Engineer: The target is 6,7-dimethyl-8-ribityllumazine synthase from Chloroflexota: MTGQEKGIGLSVGIVVAQFNKDITERLLDGAIASLGSTGVSQDDITIVWVPGTFEIPSTTNIMAISKKFDALICLGAVIKGDTDHDKYISYSASGGIAKIAINNNLPIIFGILTTDNIEQAYQRCGGRDSKYIATPRGTEKPSDDVNVKDVAVGNVGFNAGLDAVHMANVFKSINSL

The starting design is a 70-residue minibinder: MYRILQARDRRGRPETAVLRRDDGEPAVPLFVGDRMVARVADHSPEIVDALERAAREGRDLVEALAEALR

In silico complex, binder last:
């Protein structure tokens, strides 16, 4: 076990957008990895896929109202120029999610990427050039040398999972006063 | 359904792998700390077995993956 085992007994919901799925899958992988590393049980992680970032707030609200979760995580990717509405979508999701968190007294972690291009999005979720990316057995894809330095920063989804556990415990501490 | 494998490298850094069971052939991502250092796009039973053995034995997952890919 890494970390402090502070995830044991927590129930976490994840709302993840299918739009830009290559990116959002990497965010989800990160969140699952970090939640698991803190002790959150696989059976206590609920994953809900939605078509795009615009559908995240309403889905998140239903999950928040259910009272079944100690924290929620929202994962998505909005890349400039993907839609005519990319800026509006980002503002709507950010504001809606913040309001839902306040109205339900529930930590809701914002793990939605908003980037100028797809390359920036890959940098925030693990990059394309992972050292051990394999294709089907007998692969024809060239294998590139990849080191940890080619991944510019940590995975946003991984850190969202850590933040979910942290904030769930902060709320529990406040509530026990 | 997901399973989490955990280990440490030789420097004591935490390693985490995510195994998926029910969504077709999803990749197997491998993390050192919060950085994804590998993503095996088409995992075989041999790769999964190597990672599981390494985790049980407390061995470096990155090294186990590299050996299994050779």

Where does it sit?

Analyst: Its sheet lies across a target helix. Binder Tyr2, Ile4, Thr16 and Val18 cover the patch around target Ile32 and Ala33. Binder Phe31 and Asp34 reach target Phe158, and binder Arg39 forms salt bridges with target Glu25 and Asp29. All structures and binding changes here are computed, not measured in a lab.

Engineer: Do p.Gly33Ala and p.Asp34Gly compromise recognition of the target?

Analyst: Yes, predicted recognition falls sharply. Binder Asp34, in a loop, hydrogen-bonds to target Asn155 and Asn159 and rests against Phe158. Glycine only grazes Phe158, and binder Ala33 makes no lasting contact. The binder shifts, and its Arg39 loses target Asp29. Either edit could be responsible.

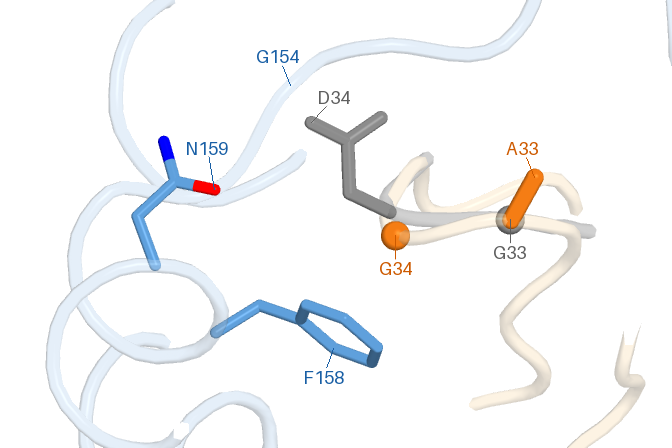
Edits p.Asp34Gly and p.Gly33Ala near target Gly154, Phe158 and Asn159, with old side chains gray, new ones orange and target residues blue. Dashes in these pictures mark polar contacts in a single prediction; the text goes by what most predictions agree on, which may be fewer bonds.

Engineer: Do p.Pro14Asn and p.Val62Tyr reduce binding?

Analyst: Yes, they reduce predicted binding. Neither original residue holds a steady contact. Binder Asn14 now brushes target Ser37, and Tyr62, on the binder's second helix, meets target Ile133. The accompanying shift costs binder Asp34 its backbone hydrogen bond to target Asn155, which may offset those additions.

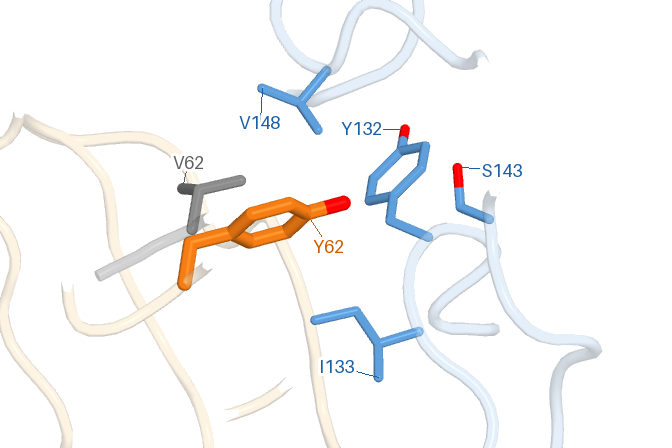
Edit p.Val62Tyr with target Tyr132, Ile133, Ser143 and Val148.

Engineer: Would p.Phe31Met with p.Leu69Ile make this a weaker binder?

Analyst: Yes, much weaker in the prediction, with no reliable placement on the target. Binder Phe31, on the third strand, lies against target Gly30, Ala33 and Phe158, while binder Leu69 meets target Tyr132. Flexible methionine may replace a flat ring poorly, but the isoleucine could also contribute.

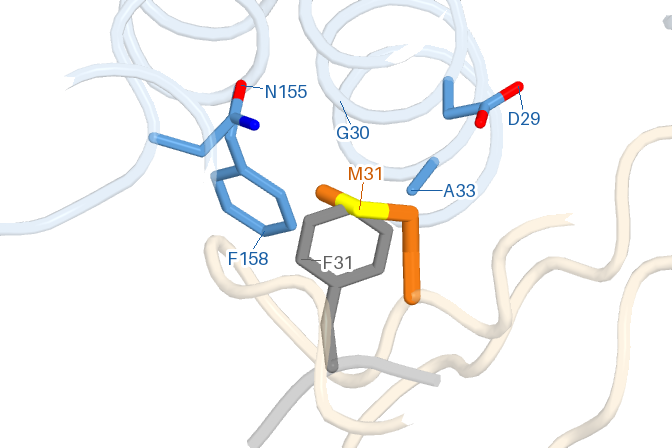
Edit p.Phe31Met laid onto the earlier pose, with target Gly30, Ala33 and Phe158.

Engineer: Before I order p.Pro14Ala, p.Phe31Tyr, p.Asp34Thr and p.Met36Leu together, do they hurt binding?

Analyst: Yes, predicted binding suffers badly. Binder Tyr31 hydrogen-bonds to target Asn155 but leaves Asp29. Binder Thr34 lacks aspartate's hydrogen bonds, Leu36 loses methionine's contact with target Arg26, and binder Ala14 hardly engages. The bridge from binder Arg39 to target Glu25 also goes, so the losses are widely spread.

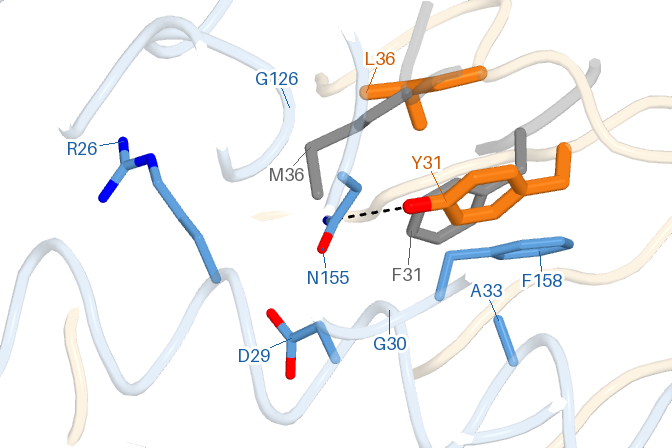
Edits p.Phe31Tyr and p.Met36Leu with target Arg26, Gly126, Asn155 and Phe158.

Engineer: Is recognition compromised by p.Val37Trp and p.Ala41Glu?

Analyst: Yes, severely, and the predicted complex becomes uncertain. On the binder's fourth strand, Val37 contacts target Val148, while Ala41 has no steady partner. Tryptophan may be too bulky, or the added charge may be unfavorable.

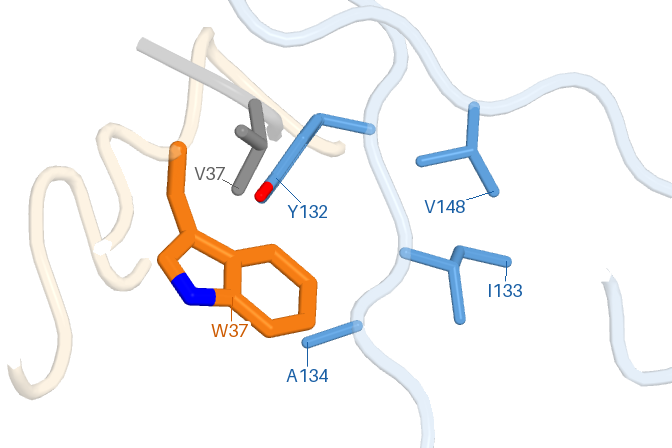
Edit p.Val37Trp with target Tyr132, Ile133 and Val148.

Engineer: Does pairing p.Phe31Tyr with p.Gly33Ala reduce binding?

Analyst: Yes, the predicted reduction is large. Binder Tyr31 only skims target Gly30, Ala33 and Asn155. Binder Ala33 grazes target Phe158 as glycine does, but neighboring Asp34 loses its hydrogen bonds. The hydroxyl may fit poorly, or the loop may need glycine's flexibility; neither edit is tested alone.

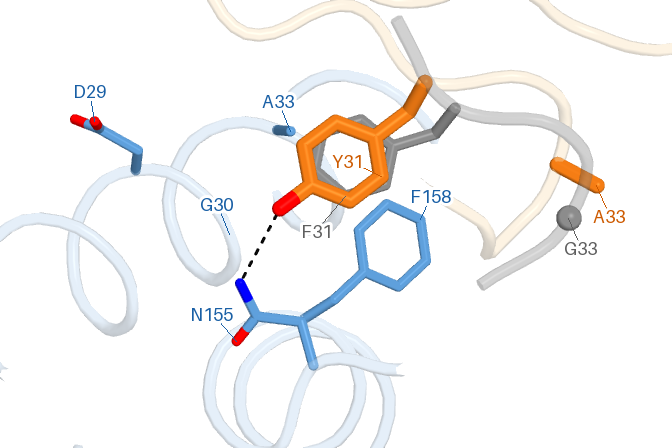
Edits p.Phe31Tyr and p.Gly33Ala with target Gly30, Ala33, Asn155 and Phe158.

Engineer: Would p.Val18Gly and p.Val40Leu weaken the binder?

Analyst: Yes, it is predicted to be far weaker, with no dependable binding position. Binder Val18 covers target Ile32 and Ala33, whereas binder Val40 only brushes target Tyr132. Glycine removes that nonpolar cover and tends to destabilize strands, making it the likelier cause.

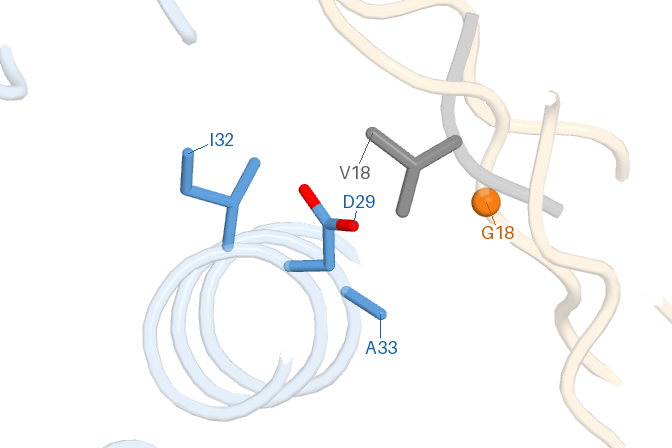
Edit p.Val18Gly with target Asp29, Ile32 and Ala33.

Engineer: Before I order p.Tyr2His, p.Arg3Lys, p.Arg35Lys and p.Arg39Lys, does that set hurt binding?

Analyst: Yes, predicted binding suffers heavily, and the docking is unreliable. Binder Tyr2 covers target Ile32 and Ile47, and histidine is more polar. Binder Arg3 and Arg35 make only glancing contacts, but Arg39 bridges target Glu25 and Asp29. Lysine keeps the charge yet lacks arginine's broad hydrogen-bonding group, which might matter there.

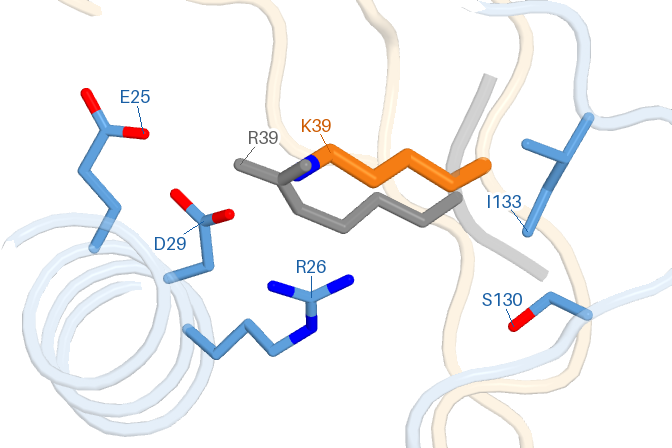
Edit p.Arg39Lys with target Glu25, Arg26 and Asp29.

Engineer: Do p.Tyr2Met and p.Pro29Ser compromise recognition?

Analyst: No, predicted recognition improves, and this variant becomes the current lead. Binder Met2 keeps target Ile32, trades Ile47 for Ile45, and lies against Gln42. Binder Ser29 adds a hydrogen bond to target Asp29 that proline cannot donate. Binder Ile4 gains a backbone bond to target Gln42, while binder Asp34 loses its hydrogen bonds. Similar shifts occur in poorer variants, so the new side chains seem the better explanation.

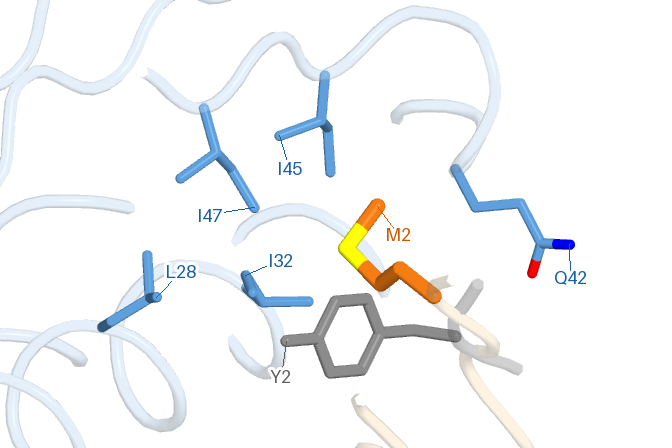
Edit p.Tyr2Met with target Ile32, Gln42, Ile45 and Ile47.

Engineer: On that lead, do p.Gln6His, p.Thr16Phe, p.Ala38Val and p.Ala66Tyr reduce binding?

Analyst: Yes, by a wide predicted margin. Binder His6 loses glutamine's hydrogen bond to the backbone of target Gly36, and binder Phe16 moves off target Ala33 onto Ser37. Binder Val38 and Tyr66 reach target Ile133 and Pro142, respectively, but binder Arg35 and Met36 lose contacts. The added bulk may displace the sheet.

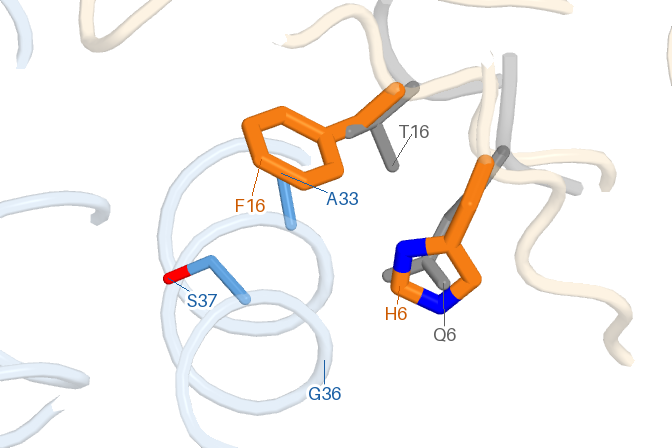
Edits p.Thr16Phe and p.Gln6His with target Ala33, Gly36 and Ser37.

Engineer: Do p.Val18Ile, p.Arg35Met, p.Ala38Ser and p.Asp60Tyr make a weaker binder?

Analyst: Yes, a weaker one, as modelled. Binder Ile18 keeps target Ile32 and Ala33 but loses Asp29. Binder Met35 holds target Ala152 and Val153 without arginine's contacts to Lys149 and Gly154. Binder Ser38 gains a hydrogen bond to target Tyr132's backbone, apparently too little compensation, and binder position 60 stays uninvolved.

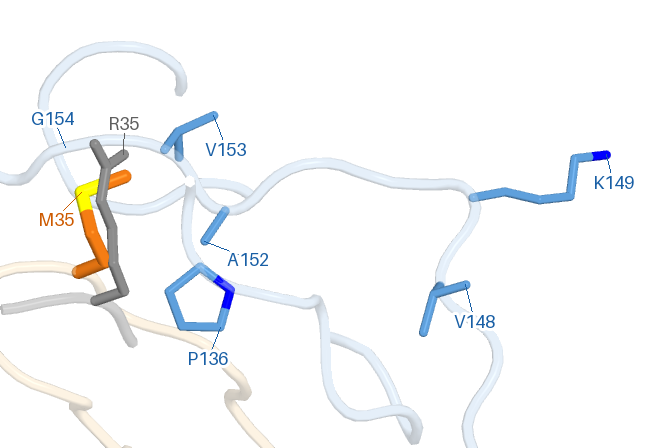
Edit p.Arg35Met with target Lys149, Ala152, Val153 and Gly154.

Engineer: Before I order p.Met2Leu with p.Gln6Lys, does binding suffer?

Analyst: No, the pair is essentially neutral in the prediction, so the current lead stays. Binder Leu2 meets target Ile32, Gln42 and Ile45 just as methionine does. Binder Lys6, like glutamine, donates a hydrogen bond to target Gly36's backbone.

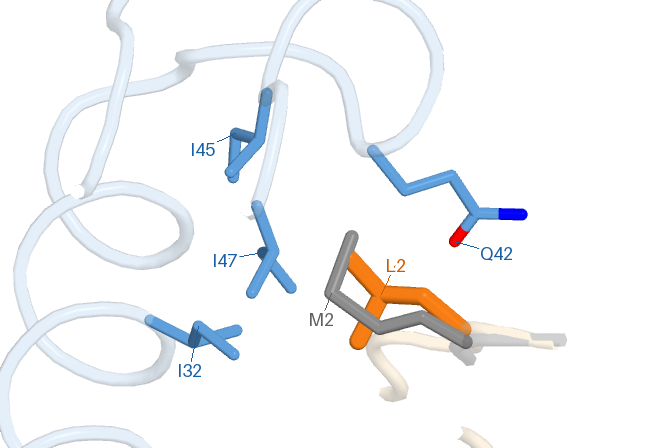
Edit p.Met2Leu with target Ile32, Gln42 and Ile45.

Engineer: Do p.Gln6Lys, p.Asp22Ser, p.Ala27Leu and p.Asp34Gly compromise recognition?

Analyst: No, computed recognition improves, and all four carry forward. Binder Ser22 replaces a negative charge near target Glu25 with a hydrogen bond, and binder Arg20 gains a salt bridge to that glutamate. Relieved repulsion is a plausible cause, though not isolated. Binder Lys6 keeps the bond to target Gly36, while Leu27 and Gly34 touch only lightly. Glycine may cost little now because binder Asp34's hydrogen bonds are already gone.

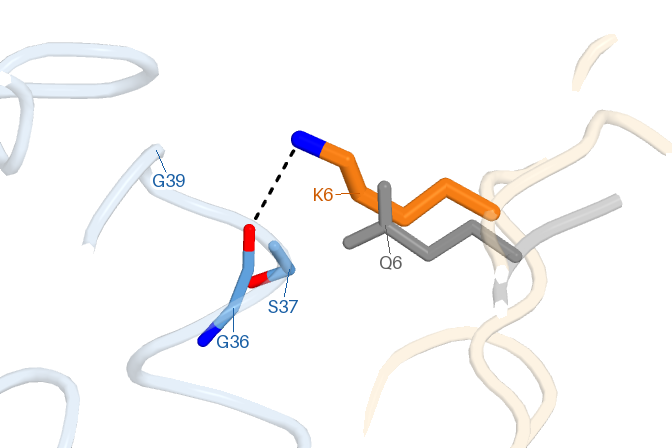
Edit p.Gln6Lys with target Gly36, Ser37 and Gly39.

Engineer: Do p.Thr16Val and p.Val62Leu reduce binding?

Analyst: No, they increase predicted binding, giving a new current lead. Binder Val16 swaps threonine's hydroxyl for a methyl, keeping target Ala33 and adding Ser37. Binder Leu62 reaches target Ala134, where valine has no steady contact. Both seem to extend nonpolar contact without the bulk of the rings tried earlier.

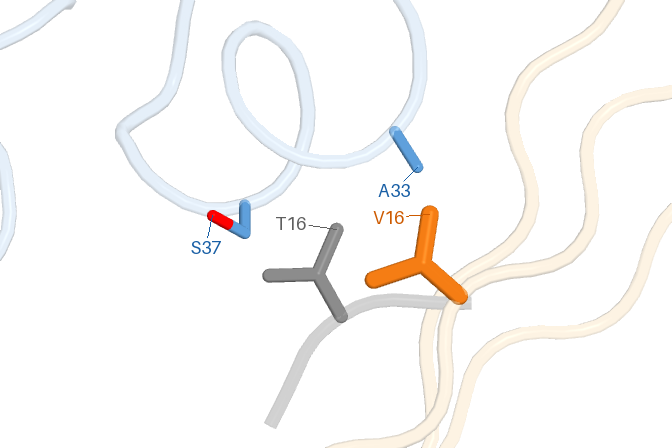
Edit p.Thr16Val with target Ala33 and Ser37.

Engineer: Would p.Met2Asn, p.Arg3Asn, p.Arg35Val and p.Val37Met weaken it?

Analyst: Yes, it is predicted to be much weaker, without a trustworthy bound arrangement. Binder Arg3 and Val37 are marginal contacts in the current lead. However, binder Met2 covers target Ile32 and Ile45, which probably suit asparagine poorly, and binder Arg35 has a salt bridge to target Asp150 that valine cannot make.

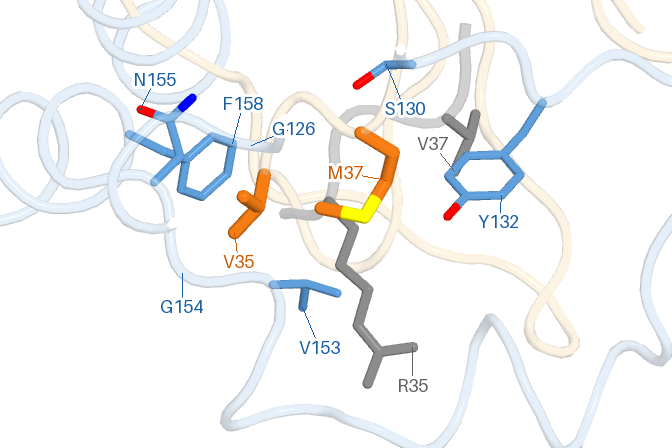
Edits p.Val37Met and p.Arg35Val laid onto the earlier pose, with target Tyr132, Val153 and Gly154.

Engineer: Before I order p.Ile4Ser with p.Arg35Met, do they hurt binding?

Analyst: Yes, predicted binding drops steeply, and the placement is again uncertain. Binder Ile4, on the first strand, lies against target Ile32, Gly36 and Gln42, and small, polar serine would cover less. Binder Met35 cannot bridge to target Asp150. Both losses could contribute.

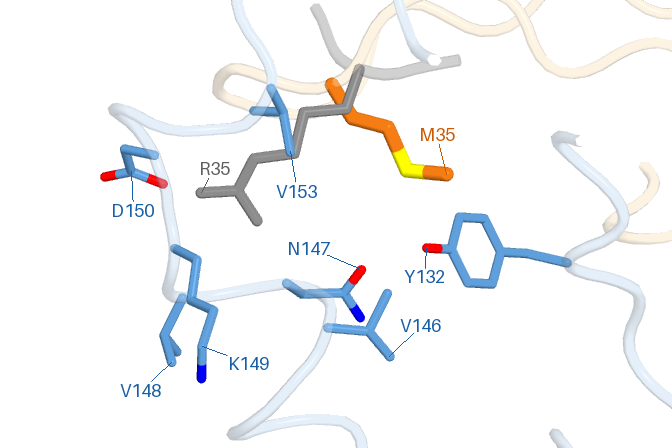
Edit p.Arg35Met laid onto the earlier pose, with target Lys149, Asp150 and Val153.

Engineer: Which design comes out best overall?

Analyst: The one combining p.Tyr2Met, p.Gln6Lys, p.Thr16Val, p.Asp22Ser, p.Ala27Leu, p.Pro29Ser, p.Asp34Gly and p.Val62Leu. Its predicted binding is far better than the starting design's, and its modelled interface is confident.

Its sequence is: MMRILKARDRRGRPEVAVLRRSDGEPLVSLFVGGRMVARVADHSPEIVDALERAAREGRDLLEALAEALR

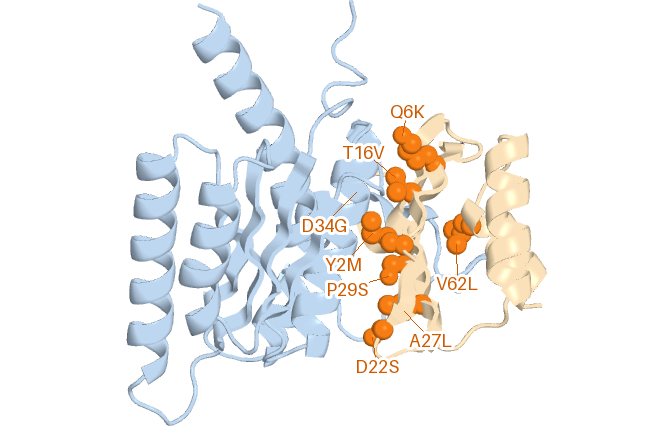
The whole final complex, with the target pale blue, the binder pale orange and side chains that differ from the start as orange spheres.

Engineer: What does this target want from a binder?

Analyst: The predictions favor nonpolar cover around target Ile32 and Ala33, from binder Met2 or Leu2, Ile4, Val16 and Val18, with binder Phe31 reaching target Phe158. Binder Leu62 and Leu69 add nonpolar contact at target Ala134 and Ile133.

Target Glu25 and Asp29 suit positive charges and hydrogen-bond donors, supplied by binder Arg20, Arg39, Ser22 and Ser29. Binder Arg35 pairs with target Asp150, and glutamine or lysine at binder position 6 bonds to target Gly36's backbone.

Since the edits come in groups, the cautions are inferences. The predictions favor keeping binder Phe31, Gly33, Arg35 and Arg39. They argue against an acid at binder position 22, small or polar replacements at 2, 4 and 18, and bulky rings at 16, 37 and 62.